# Side-chain changes at the interface of a minibinder and a lobster HT1-like kinase

Target sequence, from the serine/threonine/tyrosine-protein kinase HT1-like of *Homarus americanus*: MACRKTENFQDWVCELLPEDVTDLLQDGAEILGEGAHAIAFLVKWGNDVAVLKKAVSPSAKKFFKDEAAKMYALDGAGGIPKVLGYCPKPPAILQSFRGKLTLNHLLSEDNLICQYDLIQLGLLLGEKILEMNTKGLAHNDIKEDNIMIQGPSSRPEVSLIDLGLACEIGKSCKVSADCLHEDFPWMAPEVCRGFRTTKNSDTYSFGFVLMELIKEAPGDHPEVTKLAKKAMTKRRTDRPSLPHLLREFREIIS

Starting sequence of the 93-residue minibinder: GDVDVTAREYDDNTYTLDIEYRKRRRVRDVLILGRPIRIRFERDPDNPSNWIAQYTIFTKYRRGGKLRESKSLVVMTVTEEEKEEIIREALAL

Modelled complex:
């Protein structure tokens, strides 16, 4: 396989030729899923596997380019897949594999739910969000669909995916004023209104997902519930910081 | 063929592109229930040589035996050239 590098930040991504994309797909590729931008395939990559996303929409080329730049900047923070290659025509991106199981799928199956400590998954999620935020980026779209789980259920690895709304902390990701929070309840109110993201914007979404985990977890978790509600404080200036909430969380479950 | 594309310019600062699939798509025996994508381009107030493209993606899935729908919002800053390319490629469908 030919892999080419270019001379600037966006150009440090290895370029794939159209025939490289074809070869990857012919060598035992497995469909992982489809979104509006791409069909995702699990492909062989050296002695390992990777995810190849092929474009299925006219906007996917620009979306992949923007996503690749953010993934490169994060360099694995948050469990975000690393970019392994990019093909501009047909648009395709090759990225590291972060598992087959979304949190959404996990919560859809009773036989999967019972295998995991859902409260511990909540803590792991918070830690991954902090990794990304420490790199200066807010995800802005943290929900069950955008959280991957892999590894043994006794030692799960959590990864964030989908950087479509990710932006620098302190900047707006420029969501339209027409955005209704009821359509995107996981999204921080300031993000949904098109205001600047803060270092606490992902904390709101963390609280939202944590509440979903609590609903499915066995037993009562009143202290974790209180923590999740603090995370979802509507006013961003009153919302506790994620590091503070994570220290409290660790004390609760210790 | 399987796609109906409508482009509308409302004023110098607003353009929409509706991409509507007439048929469900199949990828290796997986039947995908598509929804229309409306890309709204609004001129970036911070840099008027650019546009902000926004649209919603819908994905259906099953959870607890019920069919549910997920929404994902996409927002991209695009140059005039990138906007023209997206429009051109959509109209070629």
């Amino acid at each position: 396989m030919a892999c080419r590098k270019t001379e600037n930040f966006q150009d440090w991504v290895c370029e794939l030729l159209p025939e490289d994309v074809t070869d990857l797909l012919q060598d035992g590729a497995e469909i992982l899923g489809e979104g509006a931008h791409a069909i995702a395939f699990l492909v062989k990559w050296g002695n390992d596997v990777a995810v190849l996303k092929k474009a299925v929409s006219p906007s996917a080329k620009k979306f992949f380019k923007d996503e690749a730049a953010k993934m490169y900047a994060l360099d694995g923070a948050g469990g975000i897949p690393k970019v392994l290659g990019y093909c501009p025509k047909p648009p395709a991106i090759l990225q590291s594999f972060r598992g087959k199981l979304t949190l959404n799928h996990l919560l859809s199956e009773d036989n999967l739910i019972c295998q995991y400590d859902l409260i511990q998954l909540g803590l792991l999620l918070g830690e991954k969000i902090l990794e990304m935020n420490t790199k200066g980026l807010a995800h802005n779209d943290i929900k069950e669909d955008n959280i991957m789980i892999q590894g043994p259920s006794s030692r799960p690895e959590v990864s964030l995916i989908d950087l479509g709304l990710a932006c620098e902390i302190g900047k707006s990701c420029k969501v339209s004023a027409d955005c209704l929070h009821e359509d995107f309840p996981w999204m921080a109110p300031e993000v949904c209104r098109g205001f600047r993201t803060t270092k606490n914007s992902d904390t709101y979404s963390f609280g939202f997902v944590l509440m979903e985990l609590i609903k499915e977890a066995p037993g009562d978790h009143p202290e974790v519930t209180k923590l999740a509600k603090k995370a979802m404080t509507k006013r961003r200036t009153d919302r506790p910081s994620l590091p503070h909430l994570l220290r409290e969380f660790r004390e609760i479950i210790s | 063929g399987d796609v109906d594309v409508t482009a509308r310019e409302y004023d110098d600062n607003t353009y929409t592109l509706d991409i509507e699939y007439r048929k469900r798509r199949r990828v290796r025996d997986v039947l995908i229930l598509g929804r229309p994508i409306r890309i709204r381009f609004e001129r970036d107030p911070d840099n008027p040589s650019n546009w902000i493209a926004q649209y919603t993606i819908f994905t259906k899935y099953r959870r607890g035996g019920k069919l549910r729908e997920s929404k994902s919002l996409v927002v991209m800053t695009v140059t005039e050239e990138e906007k023209e390319e997206i429009i051109r490629e959509a109209l070629a469908l």

The target site comprised the strand and loop from Ile31 to His37, the region from Pro58 to Phe63, a polar stretch around Asn104, and a nonpolar patch (Leu165, Val175, Phe184) accompanied by the charged Lys143, Lys174 and Asp183. The binder met it mainly through its strands and a helix. All structures and binding effects were computed rather than measured. Each mutant was made from, and compared with, the best design so far, termed the incumbent.

## 1. I52W, K71Q and S72W

What I52W, K71Q and S72W did to predicted binding was weaken it severely. In the starting binder, Ile52 had rested on target Lys174, Lys71 had paired with target Asp183, and Ser72 had hydrogen-bonded to target Lys143. The mutant could not be placed reliably, so crowding by the tryptophans and loss of the charge pair remained conjectures.

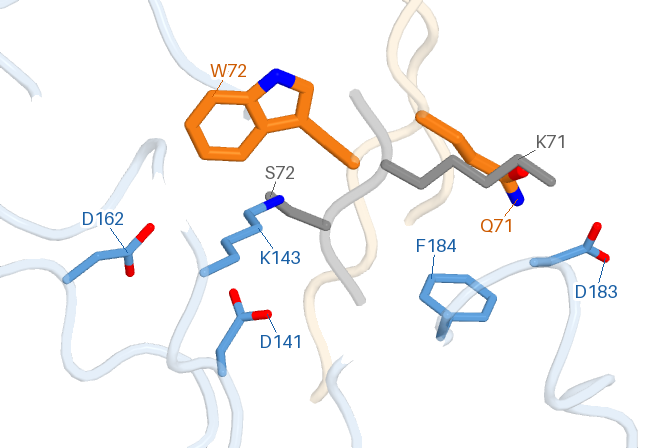
K71Q and S72W near target Lys143, Asp183 and Phe184, with old side chains gray, new ones orange and target residues blue. Dashes in these pictures mark polar contacts in a single prediction; some don't hold up in repeat predictions, and the text doesn't count them.

## 2. V27I, R63S and L73F

Given V27I, R63S and L73F, the model expected essentially unaltered binding, and the incumbent stayed. In a shifted pose, binder Phe73 extended the leucine's packing to target Leu165 and Cys179. Binder Ser63 hydrogen-bonded to target Ser108 but lacked the arginine's salt bridge to target Glu144, while binder Ile27 left target Ile39. Gains and losses may have cancelled.

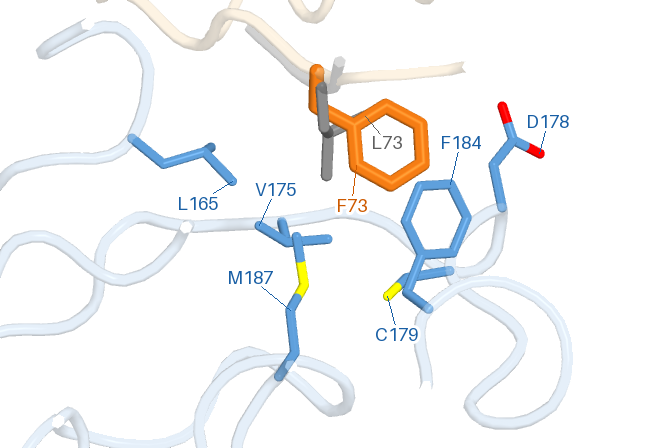
L73F among target Leu165, Val175, Cys179 and Phe184.

## 3. S70W

S70W, applied to this binder, yielded a predicted equivalent of the incumbent and was not kept. The serine's hydrogen bond to target Lys143 gave way to one with target Asn104, and the indole lay against target Asn104 and Asp145. With a shift in pose, the position evidently accommodated bulk without profiting from it.

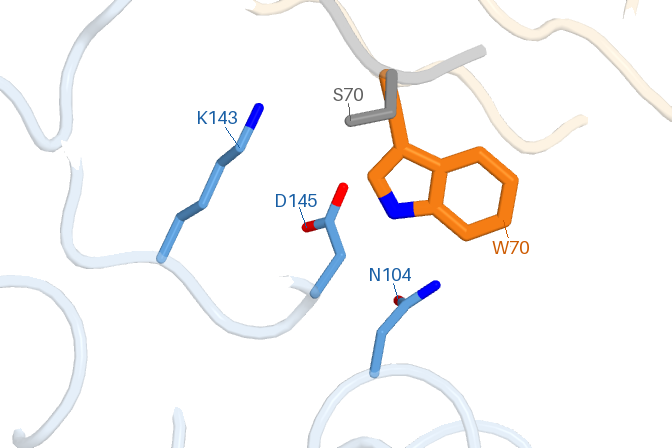
S70W beside target Asn104, Lys143 and Asp145.

## 4. V27D and M76F

The mutant carrying V27D and M76F was expected to bind less avidly than the incumbent. Binder Asp27 lost the valine's contact with target Ile39. Binder Met76 had lain against target Lys62 and Phe63, whereas the phenylalanine met target His37 in a shifted pose. A rigid ring may fit there less well than flexible methionine, although neither change was isolated.

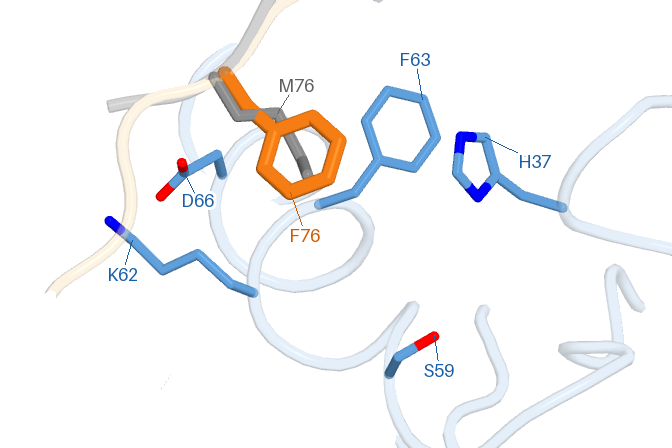
M76F with target His37, Lys62 and Phe63.

## 5. R25D, M76F and E89R

The predicted effect of R25D, M76F and E89R was to weaken binding. Charge reversal at binder position 25 removed the salt bridge to target Glu34, and binder Arg89 lost contact with target Pro58. The pose shifted, and binder Phe76 touched target His37 and Phe63 but again missed Lys62, consistent with a preference for methionine.

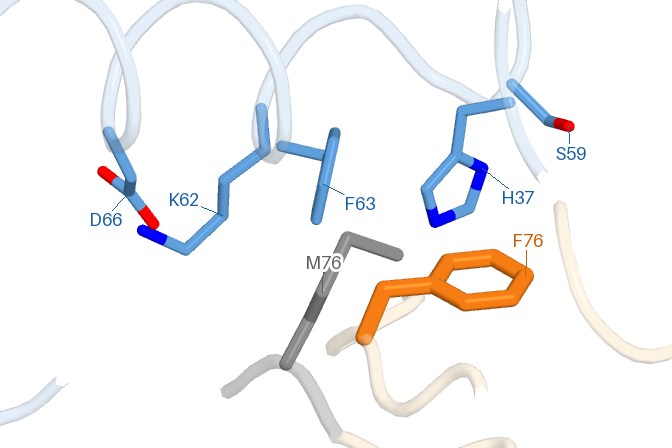
M76F near target His37, Ser59, Lys62 and Phe63.

## 6. V27H, Y55T and L73E

Given V27H, Y55T and L73E, the model expected greatly diminished binding and found no dependable arrangement. Binder Val27 had touched target Ile39, binder Tyr55 had hydrogen-bonded to target His37 and Ser59, and binder Leu73 had covered target Val175 and Phe184. Moving a carboxylate from water onto that nonpolar patch would be costly, making L73E a plausible contributor.

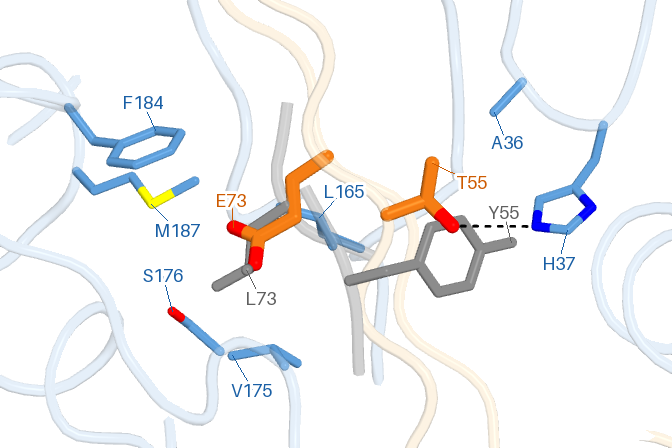
L73E and Y55T with target His37, Val175 and Phe184.

## 7. V27I

V27I, applied alone, yielded a binder computed to match the incumbent, which was retained. Binder position 27 lost its contact with target Ile39, while binder Val30 came against target Glu34. The Ile39 contact therefore appeared dispensable, or easily compensated.

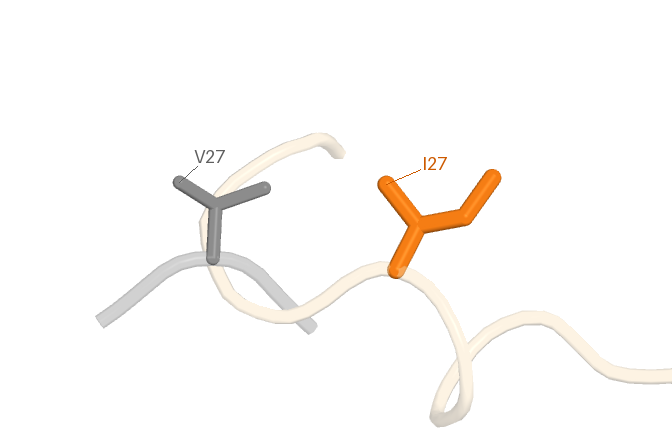
V27I, with the old binder laid onto the new pose and no target residue close enough to draw.

## 8. I57H and K71Q

The mutant carrying I57H and K71Q was predicted to bind less avidly than the incumbent. Binder His57 still touched target Ala36. Binder Gln71 kept the backbone hydrogen bond to target Lys143 but, being neutral, lost the salt bridge to target Asp183. That loss offered one explanation, though binder Tyr55 and Thr77 also lost hydrogen bonds to the target.

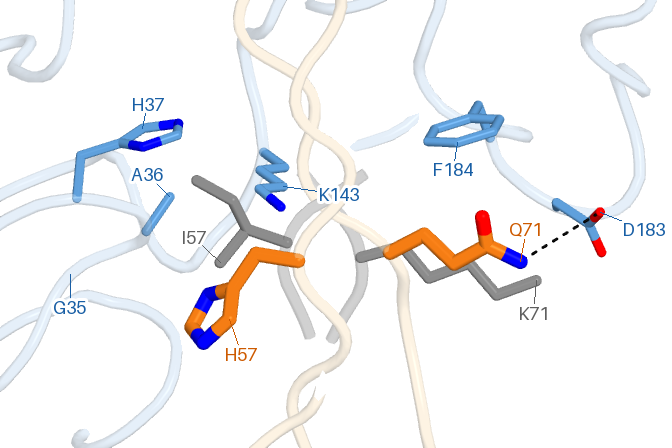
K71Q and I57H with target Ala36, Lys143, Asp183 and Phe184.

## 9. L73E and E89Q

What L73E and E89Q did to modelled binding was weaken it sharply, leaving no trustworthy pose. Binder Leu73 had occupied the nonpolar patch, and binder Glu89 had touched target Pro58. The resemblance to mutant 6 strengthened the inference that glutamate was unsuitable at binder position 73, although it was not tested alone.

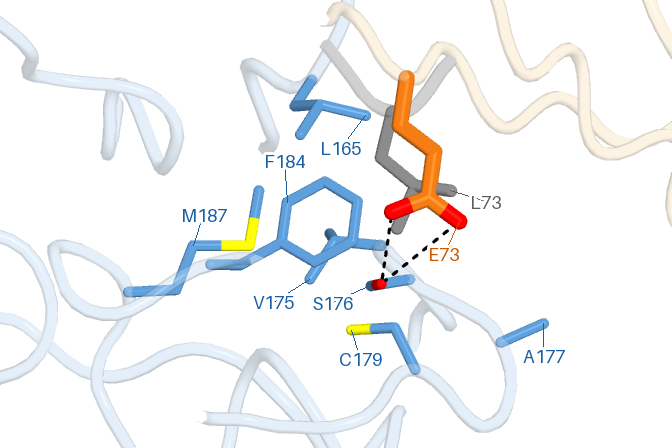
L73E among target Leu165, Val175, Phe184 and Met187.

## 10. Q54L and Y55N

Given Q54L and Y55N, the model expected much the same binding, and neither was kept. Binder Leu54 could not reproduce the glutamine's hydrogen bond to the backbone of target Ser176. Binder Asn55 still bonded to target Ser59 but merely touched target His37. A new salt bridge from binder Arg35 to target Glu34 may have offset these losses.

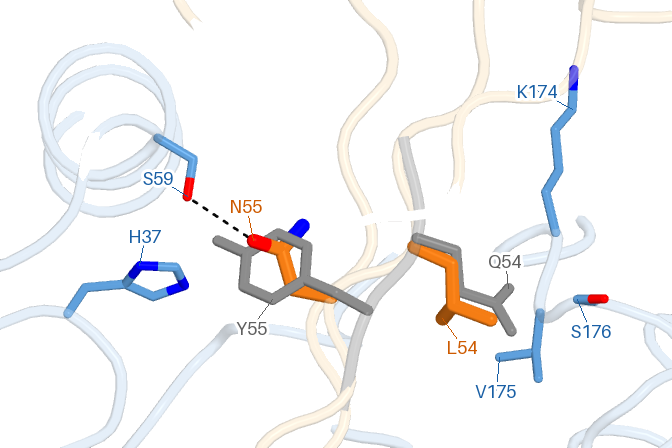
Y55N and Q54L with target His37, Ser59 and Ser176.

## 11. R24P

R24P, applied to this binder, yielded a far tighter predicted binder, which became the incumbent. Neither arginine nor proline at this loop position made a lasting target contact, so the effect appeared indirect. Proline restricts the backbone and may have favored a loop shape that seated the strands differently. As the pose shifted, binder Tyr61 gained a hydrogen bond to target Asn104, binder Arg63 met target His105, and binder Leu73 reached target Met187. Binder Tyr55, however, lost its hydrogen bonds to target His37 and Ser59.

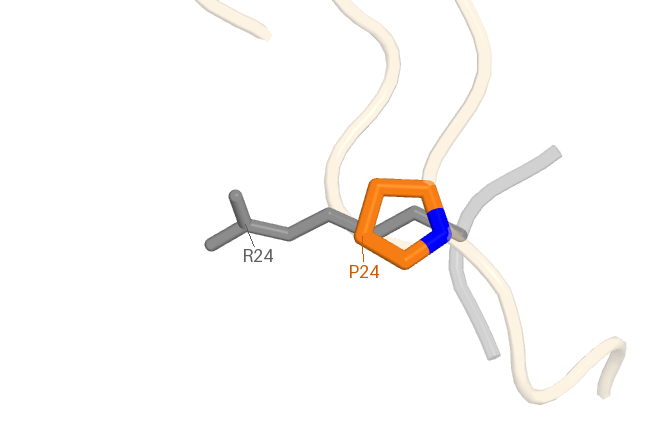
R24P, with the old binder superposed on the new pose and no target residue within drawing range.

## 12. Q54A

The Q54A mutant was expected to bind less avidly than the new incumbent. Alanine removed the hydrogen bond to the backbone of target Ser176 and only grazed that residue, while binder Lys71 lost contact with target Phe184. The amide thus seemed useful here. Its loss had been tolerated in mutant 10, but before R24P and alongside possibly compensating contacts.

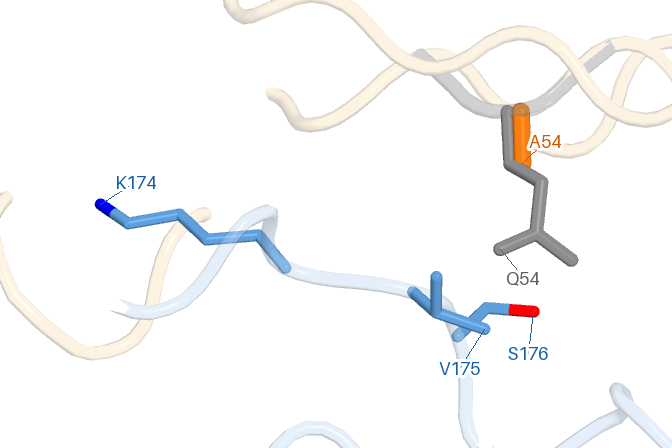
Q54A beside target Lys174, Val175 and Ser176.

## 13. R28G and E89D

R28G and E89D left predicted binding about as it was, and were not carried forward. Binder Arg28 had lain across target Ile31 and Leu32, whereas glycine scarcely reached the former. Binder Asp89 kept the glutamate's hydrogen bonding to target Ser59 but not to target Ser57. Neither long side chain appeared essential.

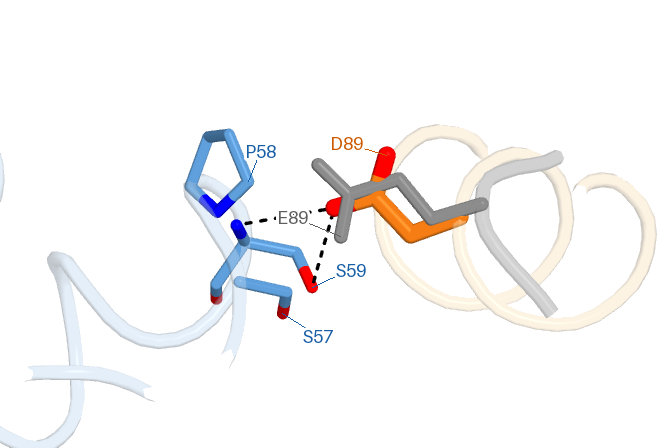
E89D beside target Ser57, Pro58 and Ser59.

## 14. V27A, R35K and E82K

Given V27A, R35K and E82K, the model expected greatly diminished binding. Binder positions 27 and 35 lost their respective contacts with target Glu34 and Gly35. Binder Glu82 had lain against target Lys62, but the lysine replacing it met target Ser59 instead, perhaps through charge repulsion. The pose shifted and binder Arg25 lost its salt bridge to target Glu34, so no single cause could be assigned.

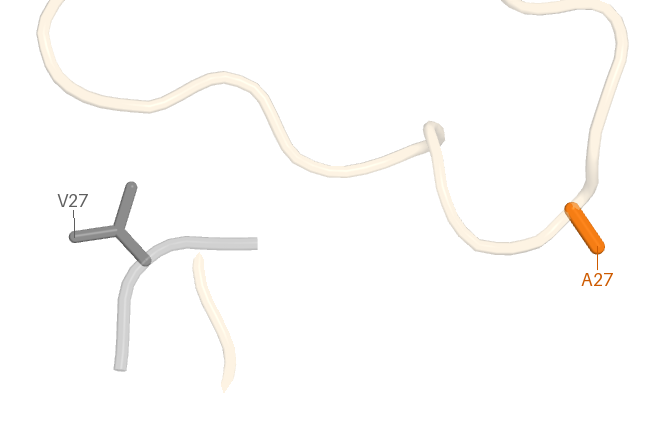
V27A, with the old binder overlaid on the new pose and no target residue near enough to show.

## 15. Y10D, Y55E and K71R

Y10D, Y55E and K71R, applied together, yielded a tighter predicted binder, and all joined R24P in the incumbent. Where binder Tyr55 had only rested on target His37, glutamate hydrogen-bonded to target His37 and Ser59, whose side chains can donate to a carboxylate. Binder Arg71 preserved the salt bridge to target Asp183, and binder position 10 had no steady target contact before or after. The restored hydrogen bonding was a plausible source of the gain, but was not isolated.

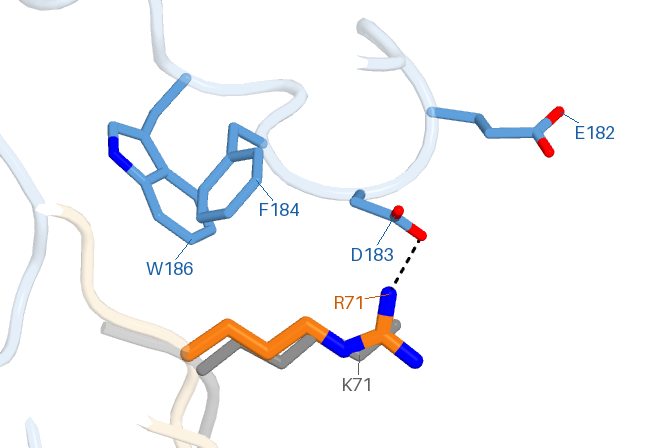
K71R near target Glu182, Asp183, Phe184 and Trp186.

## 16. P36T and E89A

The mutant carrying P36T and E89A was predicted to bind more avidly than the incumbent, and replaced it. The contacts did not explain this: binder position 36 still had no steady partner, and binder Ala89 touched target Pro58 as the glutamate had. Threonine generally suits a strand better than proline, and alanine suits a helix, so the benefit may have arisen within the binder's fold.

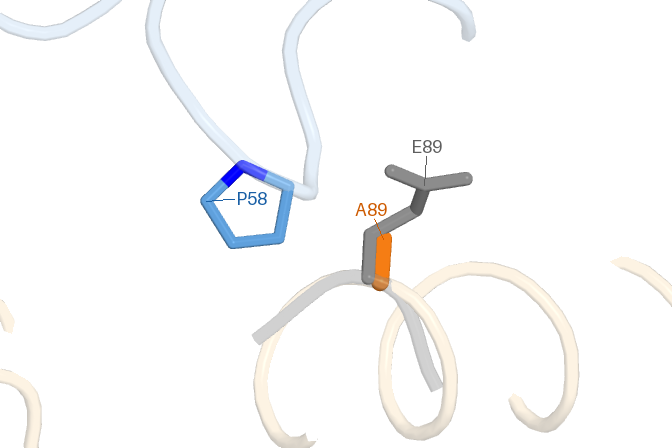
E89A beside target Pro58.

## 17. D46G and E55Y

What D46G and E55Y did to predicted binding was weaken it greatly. Glycine removed the salt bridge from binder Asp46, in a loop, to target Lys174. Tyrosine at binder position 55 again only rested on target His37, giving up the hydrogen bonds to it and to target Ser59. This agreed with a preference for glutamate in this background, although either change could have contributed.

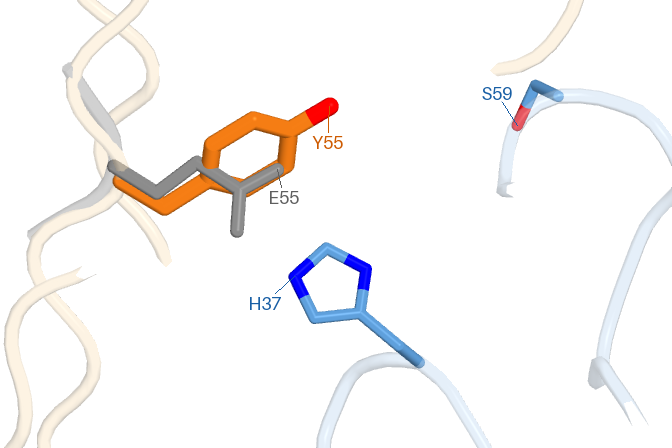
E55Y beside target His37 and Ser59.

## The resulting design and the preferences of the target

Mutant 16 was the best overall, carrying Y10D, R24P, P36T, Y55E, K71R and E89A. It was predicted to bind far better than the starting design, with a confidently modelled interface.

Final sequence: GDVDVTAREDDDNTYTLDIEYRKPRRVRDVLILGRTIRIRFERDPDNPSNWIAQETIFTKYRRGGKLRESRSLVVMTVTEEEKEEIIRAALAL

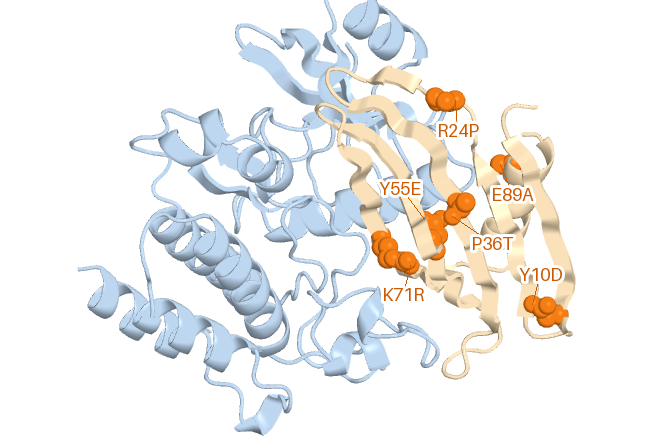
The final complex, with the target pale blue, the binder pale orange and side chains differing from the start as orange spheres.

The predictions favored a nonpolar strand at binder positions 73 to 76, with Leu73 against target Leu165, Val175, Phe184 and Met187, and flexible Met76 against target Lys62 and Phe63. Nonpolar helix residues of the binder (Ile86, Ala89 and Ala90) covered target Pro58. Complementary charges accompanied this packing: binder Arg25 and Arg35 with target Glu34, binder Asp44 and Asp46 with target Lys174, binder Arg71 with target Asp183, and binder Glu82 with target Lys62.

Proline at binder position 24 gave the only gain traced to a single change, despite having no steady target contact. With it present, the predictions favored binder Gln54 for the backbone of target Ser176, and binder Glu55 for target His37 and Ser59. They disfavored alanine at binder position 54 and, on the less direct evidence of combined changes, glutamate at 73, phenylalanine at 76, tryptophans at 52 and 72 together, and removal or reversal of the charges at 25, 46, 71 and 82.